# An Antibody Fv on Hfx-Cass5: Side Chains at the Interface

The target is the Integron Cassette Protein Hfx-Cass5 domain-containing protein, from Gammaproteobacteria.

Target sequence: MERDTIAELEIDATGKLHVVPSTRAFPCIYREAMEVHWDAARHSLHSPTPREWSYSRWFQQILSAAREQGCELKLAASTQWLNIDPGVKAEFLQVAGNGA

Starting binder, an antibody Fv with each chain numbered sequentially from its first residue: VH: QVQLQQSGPDVVRPGVSVKISCKGSGYTFTIYDMHWVKQSHAKSLEWIGVIDLDDGYAKYNQKFKGKAAITVDKSSSTAYLELARLTSEDSAIYYCASDKVGDGLYYWGQGTSVTVSS VL: DIVLTQSPATLSVTPGDSVSLSCRASQTISSYLHWYQQKSHESPRLLIKYASTLESGIPSRFSGSGSGTDFTLSINSVETEDFGMYFCQQTLQLPYTFGAGTKLELK

Predicted complex (target, then binder):
């Protein structure tokens, strides 16, 4: 299992959650999860704009899809948090701790 | 009870190195990040850097690159701060402190006073 | 680096007074700001995280508010054990930074 640090987490202007790996790319992520996408220009895994699922549920889905492709994405002190409220961050920390 | 216990070198000569230890007990050591903080002039706090206690990767404040080295020994639940080529400007109290990915420094060591004198 | 400016540098008060301590950031930090108390000859102690969340075991006379760049720590009815230094810290981005502190002292 490869490990990669999450460089950035962002909820963009359209409401999509982006998870930016530090190094690993996921051009074939579509094979692992419906509606988890790879944006090569942004170097990001992203959700759709949520309708029913919380951001923490999409974060869990993105982490699970990456793991199915042999990569454990992890949070670090260097991770940048863009447009993410502290309450959402707290949920993401719980997801990452349980996502082993 | 969670404790961070620091070593205590008091006085050193200019030009030497010092290595400060911070031993954690009463919790699972590797689930936290460990930070080092300098307190000079009895007031101002400066962040030196952080180490991920699970994988051992450290990140530094640019101001302290080349001065500070942060390491961990997981088997002894001990983190270390090494300060190189000490000068009088390095005289301070040094704290270790723990958080989880920037959510507030919840546990603090008692501090280690370093005095650089000729 | 994100600069945190605390004011005033010193507050001289009588027990029972209510006070407010200011912390201003040089750029927006959302609510990624924490407050610490440091009594004489002690390590800092976390009081409030994320601008307004009171840490467990901290008396309810302490409260925090603000987001973006302007933050306030309030102490309602200061007690004698509250005298000491108060620091703010941002953790939005590395390097983490602290304010220079506000000293709360007996008048």
């Amino acid at each position: 299992m490869e490990r990669d640090t999450i460089a950035e987490l962002e909820i963009d202007a359209t409401g999509k959650l982006h998870v930016v790996p530090s190094t690993r790319a996921f051009p074939c992520i579509y094979r692992e999860a419906m509606e988890v996408h790879w944006d090569a220009a942004r170097h990001s895994l992203h959700s759709p704009t949520p309708r029913e699922w919380s951001y923490s549920r999409w974060f869990q889905q993105i982490l699970s899809a990456a793991r199915e492709q042999g990569c454990e994405l992890k949070l670090a002190a260097s991770t940048q948090w863009l447009n993410i409220d502290p309450g959402v961050k707290a949920e993401f920390l719980q997801v990452a701790g349980n996502g082993a | 009870q969670v404790q961070l216990q620091q070593s205590g070198p008091d006085v050193v000569r200019p030009g030497v190195s010092v290595k400060i230890s911070c031993k954690g007990s009463g919790y699972t050591f590797t689930i936290y990040d460990m930070h080092w903080v300098k307190q000079s002039h009895a007031k101002s706090l400066e962040w030196i850097g952080v180490i991920d206690l699970d994988d051992g990767y450290a990140k530094y404040n640019q101001k302290f690159k080349g001065k500070a080295a942060i390491t961990v020994d997981k088997s002894s639940s001990t983190a270390y701060l090494e300060l190189a080529r000490l000068t009088s400007e390095d005289s301070a109290i040094y704290y270790c402190a723990s958080d989880k990915v920037g959510d507030g420094l919840y546990y603090w060591g008692q501090g280690t006073s370093v005095t650089v004198s000729s | 680096d994100i600069v945190l400016t605390q004011s005033p540098a010193t507050l001289s008060v009588t027990p029972g007074d209510s006070v407010s301590l200011s912390c201003r950031a040089s750029q927006t930090i959302s609510s990624y700001l924490h407050w610490y108390q440091q009594k004489s000859h002690e390590s800092p102690r976390l009081l409030i995280k994320y601008a307004s969340t009171l840490e467990s075991g901290i008396p309810s006379r302490f409260s925090g508010s603000g987001s973006g760049t302007d933050f306030t720590l309030s102490i309602n009815s200061v007690e004698t054990e509250d005298f000491g230094m108060y620091f703010c810290q941002q953790t939005l981005q590395l390097p983490y930074t602290f304010g220079a502190g506000t000293k709360l002292e007996l008048k």

The structures and binding outcomes below are computed from predicted interfaces; none has been measured in a laboratory.

## Heavy-chain CDR-H2 and light-chain CDR-L3

The first candidate carries two substitutions, heavy-chain Asp55Trp in CDR-H2 and light-chain Leu92Phe in CDR-L3. With both applied, binding to the target is presumably enhanced, so this candidate becomes the reference. Asp55 formed a salt bridge with target Lys74. Trp55 gives that up and lies against target Arg3, Asp4, Glu72 and Lys74. Phe92 grazes target Gln80 and Trp81, where Leu92 grazed only Trp81. Elsewhere, heavy-chain Tyr57 now rests on target Thr5, while heavy-chain Asp54 loses its salt bridge with Arg3. The broad aromatic surface of Trp55 probably helps, but the pair was changed together, so neither can yet be credited.

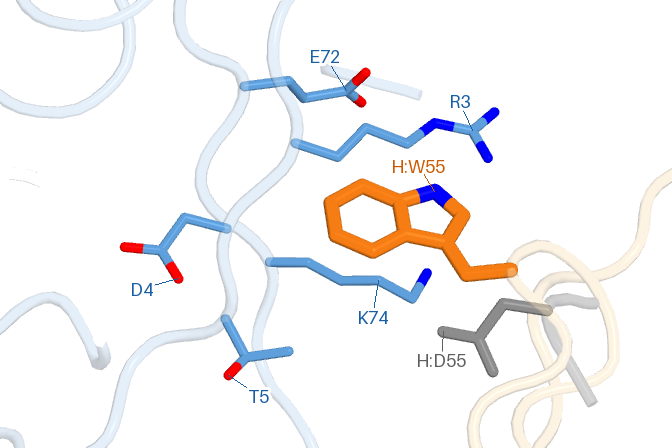
Heavy-chain Asp55Trp, with the old side chain in gray, the new one in orange and target residues Arg3, Asp4, Thr5, Glu72 and Lys74 in blue. Each close-up shows one of several predicted models, with close polar atoms joined by dashes; only those that persist from model to model count as bonds in the text.

The next candidate tests light-chain Phe92Ser. With this substitution, the binder is predicted to hold the target less firmly, and the reference keeps Phe92. Ser92 actually gains hydrogen bonds to the backbone of target Trp81, one from its own backbone and one from its side chain. The costs appear elsewhere: heavy-chain Val101 loses its packing against target Leu75 and Ala76, and light-chain Tyr50 loses its packing against Lys89. Small new contacts form at Ala77, Ser78 and Leu82. The likely inference is that a small polar residue cannot replace the bulk of the aromatic ring, even with added hydrogen bonds.

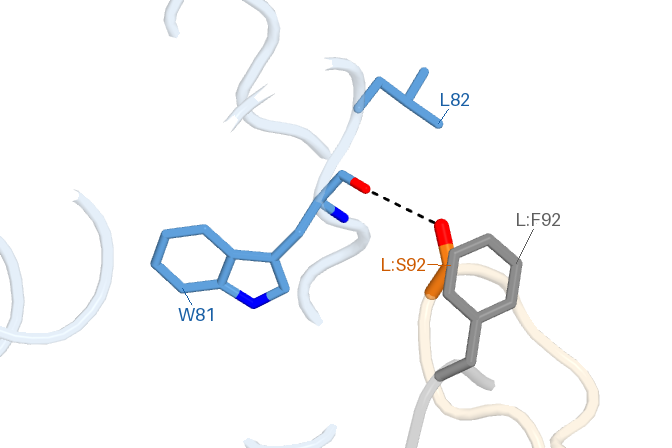
Light-chain Phe92Ser beside target residues Trp81 and Leu82.

Logged next: heavy-chain Tyr57Asp, in CDR-H2. Predicted affinity for the target: improved. Asp57 joins Trp55 and Phe92 in the new reference. Tyr57 rested on target Thr5, whereas Asp57 makes no lasting contact at all, so the contacts do not explain the gain. A negative charge in the general neighborhood of target Arg3 and Lys74 may be favorable, but that is only a possibility.

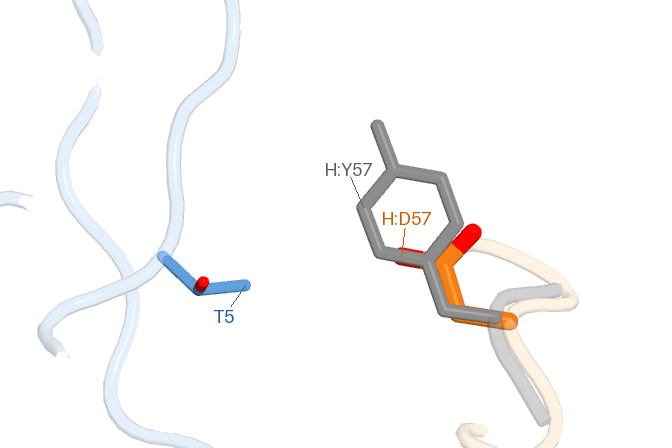
Heavy-chain Tyr57Asp beside target residue Thr5.

Now consider light-chain Tyr96Lys, in CDR-L3. If it is engineered into this binder, the target is expected to find it a much looser partner, so Tyr96 stays. Tyr96 makes only a light contact with target Ala77, and the model cannot place Lys96 with confidence. Replacing an aromatic ring with a charged chain beside small, nonpolar Ala77 is a plausible cause, though so large a loss is more than that one light contact explains.

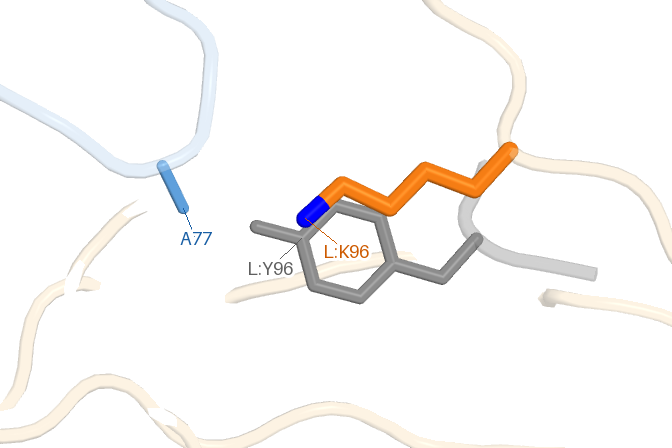
Light-chain Tyr96Lys beside target residue Ala77.

Heavy-chain Lys59Glu, in CDR-H2, reverses a charge. Adding it to the binder should make binding no different, according to the prediction, and the reference is left unchanged. Both Lys59 and Glu59 just brush target Ser78. Ser78 is uncharged, which may be why the sign of the charge matters little here.

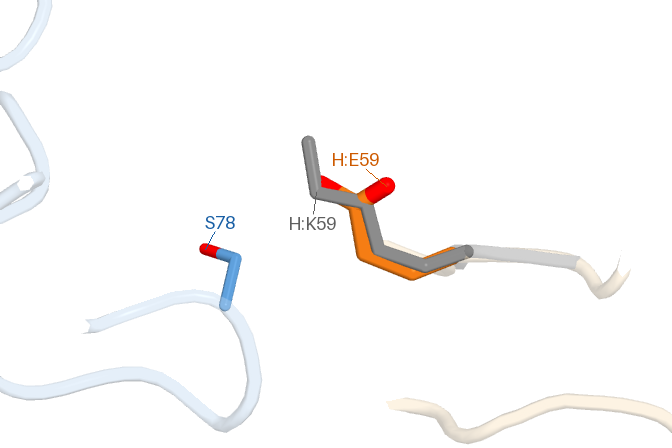
Heavy-chain Lys59Glu beside target residue Ser78.

## Light-chain CDR-L1, heavy-chain CDR-H3 and light-chain CDR-L3

The next candidate carries light-chain Tyr32Ser, in CDR-L1. With it applied, binding to the target is presumably reduced, and by a large margin; Tyr32 is retained. Tyr32 packs against target Trp81 and Lys89, and its side chain hydrogen-bonds to the backbone of Ile84. Ser32 keeps none of these contacts, and a new one between heavy-chain Lys59 and Ser78 does not make up for them. Ser is polar like Tyr, but probably too small to do the same work.

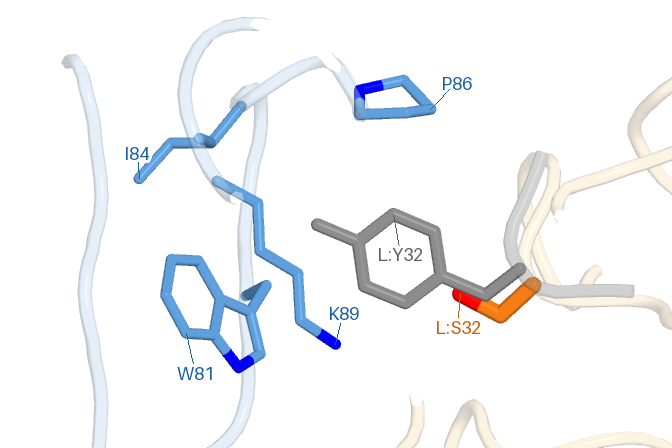
Light-chain Tyr32Ser beside target residues Trp81, Ile84, Pro86 and Lys89.

Heavy-chain Lys100Phe, in CDR-H3, is paired with light-chain Leu94Ser, in CDR-L3. With the pair, the binder is predicted to hold the target far less firmly, and neither is kept. In the reference, Lys100 lightly meets target Leu93, while Leu94 packs against Ala77 and Ser78. Neither replacement can be positioned reliably. Losing the nonpolar surface of Leu94 may contribute, but the two effects cannot be separated.

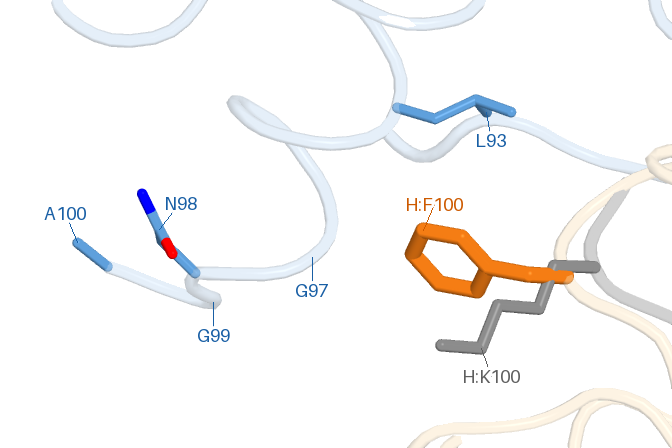
Heavy-chain Lys100Phe beside target residues Leu93, Gly97, Asn98, Gly99 and Ala100.

## Heavy-chain CDR-H2, CDR-H3 and CDR-H1

Logged: heavy-chain Trp55Val with Gly102Ser, in CDR-H2 and CDR-H3. Predicted affinity for the target: much worsened, so the reference stands. Trp55 covers target Arg3, Asp4, Glu72 and Lys74; Gly102 sits lightly against Lys89. The model offers no trustworthy position for either new side chain. Val is far smaller than Trp and not aromatic, which may matter, but Gly102Ser shares the blame to an unknown degree.

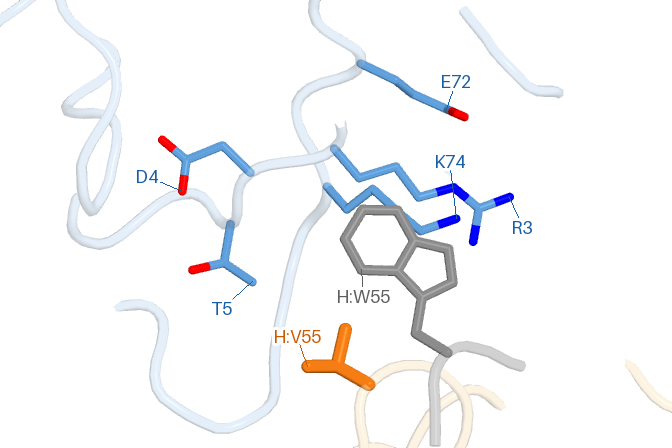
Heavy-chain Trp55Val beside target residues Arg3, Asp4, Thr5, Glu72 and Lys74.

Heavy-chain Trp55Asp, made alone, restores the starting residue at this position. If it is engineered into this binder, the target is expected to find it a looser partner, and Trp55 remains. Asp55 regains a salt bridge with target Lys74, but heavy-chain Asp54 loses its own with the same lysine, and the broad packing of Trp55 disappears. One salt bridge has apparently replaced another, with less surface covered. This isolates position 55: in the reference, Trp is predicted to be better than Asp.

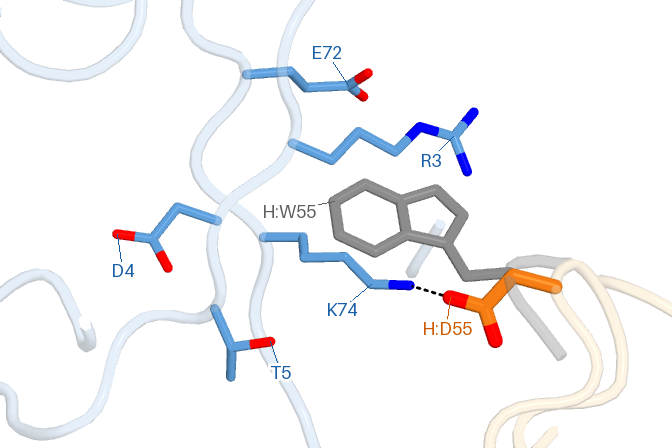
Heavy-chain Trp55Asp beside target residues Arg3, Asp4, Thr5, Glu72 and Lys74.

Next come two neighbors together, heavy-chain Asp54Trp and Trp55Glu. Adding them to the binder should make binding much weaker, by prediction, and both are dropped. Trp54 only skims target Arg3, while Glu55 packs against Arg3 and forms a salt bridge with it. Meanwhile Lys74 loses its salt bridges with both Asp54 and Asp52. Leaving that positive charge without its acidic partners is a likely cost, though the shares of the two substitutions remain unknown.

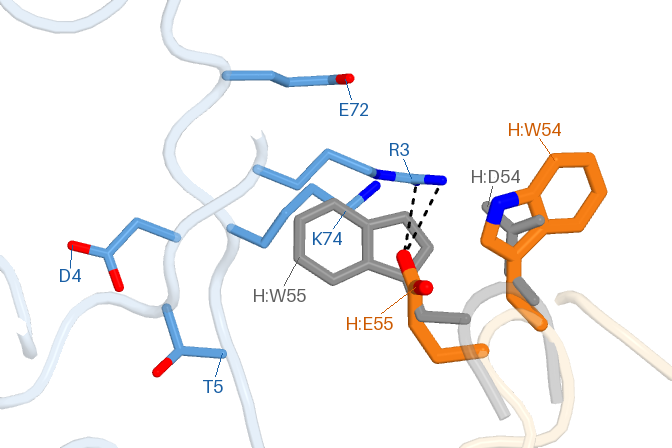
Heavy-chain Trp55Glu and Asp54Trp beside target residues Arg3, Asp4, Thr5, Glu72 and Lys74.

Heavy-chain Ile31Val lies in CDR-H1. With it applied, binding to the target is presumably maintained, and the reference does not change. Neither side chain keeps a stable contact with the target. Val is also nonpolar and only slightly smaller, so a negligible effect is unsurprising.

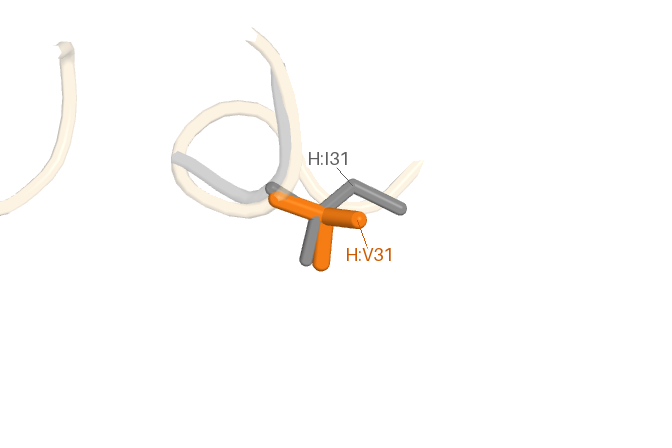
Heavy-chain Ile31Val, with no target residue close enough to be drawn.

Heavy-chain Gly102Arg returns to CDR-H3, this time alone. With it, the binder is predicted to hold the target far less firmly; Gly102 stays. Gly102 makes slight contact with target Lys89, and the model cannot settle on a place for Arg102. A large, positively charged side chain near a lysine is probably unwelcome on grounds of both size and charge.

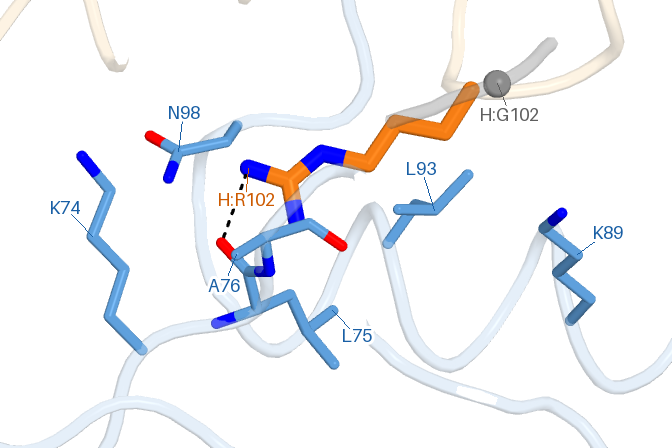
Heavy-chain Gly102Arg beside target residues Lys74, Leu75, Ala76, Lys89, Leu93 and Asn98.

## Light-chain CDR-L1, heavy-chain CDR-H2 and CDR-H3

Logged: light-chain Ser31Asn, in CDR-L1. Predicted affinity for the target: worsened, and Ser31 is kept. Both residues pack against target Pro86, so the listed contacts do not account for the loss. Asn is larger, and may fit less comfortably against the proline.

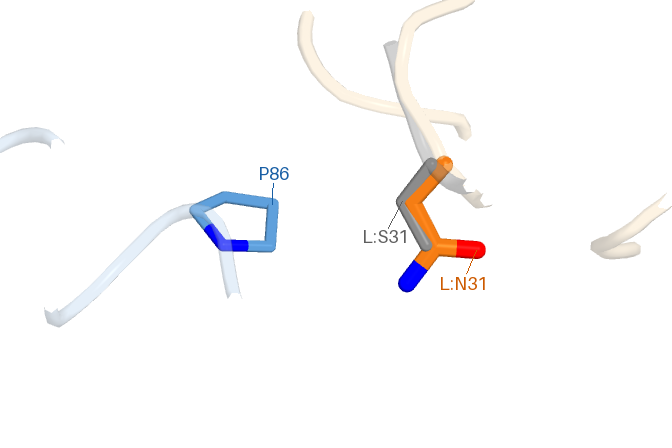
Light-chain Ser31Asn beside target residue Pro86.

Heavy-chain Asp54Arg is combined with Gly102Pro. If both are engineered into this binder, the target is expected to find it a much looser partner, and the reference holds. Asp54 forms a salt bridge with target Lys74; Arg54 would set positive charge against positive charge, a probable source of trouble. Neither new residue has a dependable modelled position, and the contribution of Gly102Pro is not isolated.

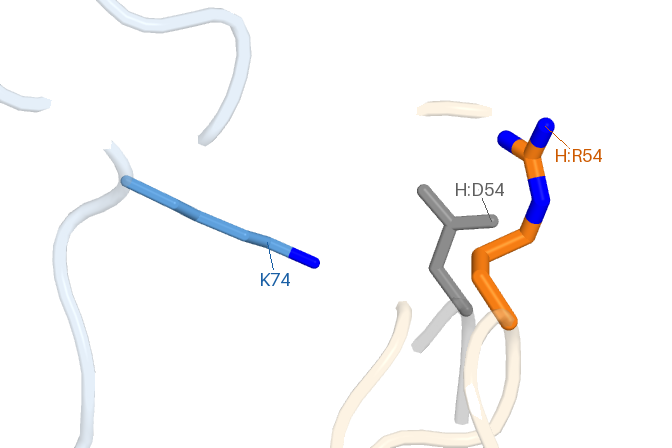
Heavy-chain Asp54Arg, laid onto the earlier design's pose, beside target residue Lys74.

Heavy-chain Trp55Asp reappears, now with Lys100Asp in CDR-H3. Adding both to the binder should make binding much weaker, by prediction, so neither is adopted. Asp55 again bridges to target Lys74, while Asp54 switches from Lys74 to Arg3. Asp100 touches target Leu93 as lightly as Lys100 did. Trp55Asp alone brought a smaller loss, so Lys100Asp probably adds harm in this pairing, although its contacts do not show how.

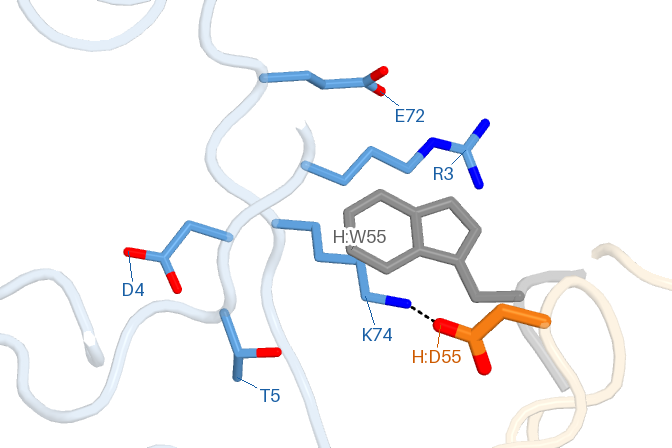
Heavy-chain Trp55Asp beside target residues Arg3, Asp4, Thr5, Glu72 and Lys74.

Heavy-chain Val101Pro changes the center of CDR-H3. With it applied, binding to the target is presumably reduced, again by a large margin, and Val101 remains. Val101 packs against target Leu75, Ala76 and Leu93, and its backbone hydrogen-bonds to Lys89. Pro101 keeps Leu75 and Ala76 but loses the other two contacts. The backbone of neighboring Gly102 picks up a hydrogen bond to Lys89, yet this does not rescue the candidate. Pro is nonpolar too, so polarity alone is unlikely to be the reason.

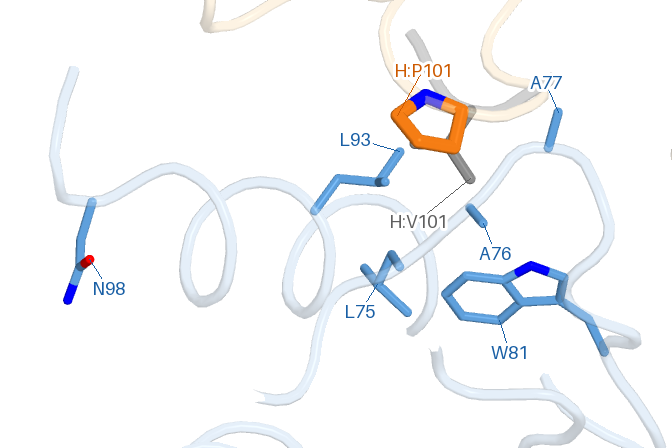
Heavy-chain Val101Pro beside target residues Leu75, Ala76, Ala77, Trp81, Leu93 and Asn98.

Heavy-chain Lys100Ser is joined by light-chain Tyr32Leu. With the pair, the binder is predicted to hold the target far less firmly, and both are rejected. The model places neither residue with confidence. Leu32 has bulk but neither the aromatic ring nor the polar group of Tyr32, which may explain part of the loss; the share due to Lys100Ser is unknown.

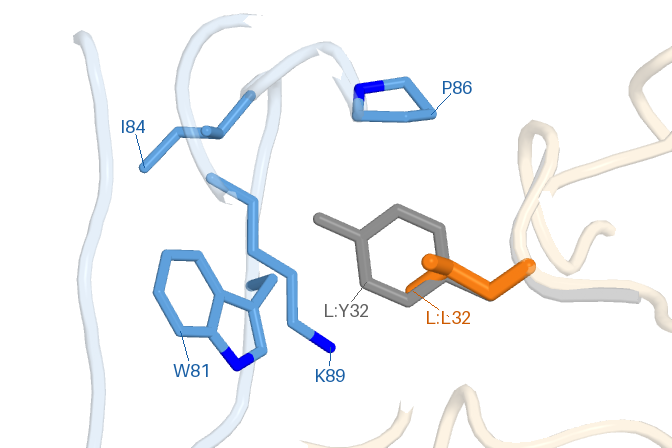
Light-chain Tyr32Leu, laid onto the earlier design's pose, beside target residues Trp81, Ile84, Pro86 and Lys89.

## The design that remains

The overall best is the reference set by Tyr57Asp. It carries heavy-chain Asp55Trp and Tyr57Asp and light-chain Leu92Phe, and is predicted to bind far better than the start, through an interface modelled with moderate confidence.

Final binder: VH: QVQLQQSGPDVVRPGVSVKISCKGSGYTFTIYDMHWVKQSHAKSLEWIGVIDLDWGDAKYNQKFKGKAAITVDKSSSTAYLELARLTSEDSAIYYCASDKVGDGLYYWGQGTSVTVSS VL: DIVLTQSPATLSVTPGDSVSLSCRASQTISSYLHWYQQKSHESPRLLIKYASTLESGIPSRFSGSGSGTDFTLSINSVETEDFGMYFCQQTFQLPYTFGAGTKLELK

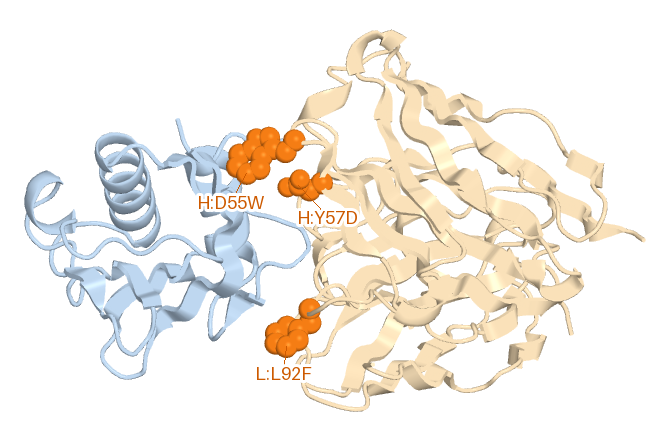
The whole final complex, with the target in pale blue, the binder in pale orange and the side chains that differ from the start as orange spheres.

## What this target wants from a binder

The predictions favor a broad aromatic side chain at heavy-chain 55, lying across target Arg3, Asp4, Glu72 and Lys74. Beside it, acidic residues at heavy-chain 52 and 54 suit Lys74. Changes at 54 came only in losing pairs, and 52 was never changed, so this advice rests mostly on charge. Asp at heavy-chain 57 is also favored, for reasons the contacts leave open.

In CDR-H3, keep Val101, which meets Leu75, Ala76 and Leu93, and keep Gly102 small: Arg there is strongly disfavored, and Ser and Pro appeared only in losing pairs. Lys100 is best left alone, though its replacements were never tested by themselves.

On the light chain, Tyr32 needs both its ring and its polar group to serve Trp81, Lys89 and the backbone of Ile84. Ser31 is preferred to Asn against Pro86. Phe92 is preferred to Ser, and Tyr96 to Lys. Leu94 offers sensible nonpolar contact with Ala77 and Ser78, but its only test was in a pair. Tyr50, which packs against Pro86 and Lys89, was not tested.

Avoid trading broad packing for a lone salt bridge, placing positive charge near Lys74 or Lys89, and shrinking the aromatic residues at the interface. Heavy-chain 31 and 59 tolerated the single changes tried, so they are the gentler places to vary.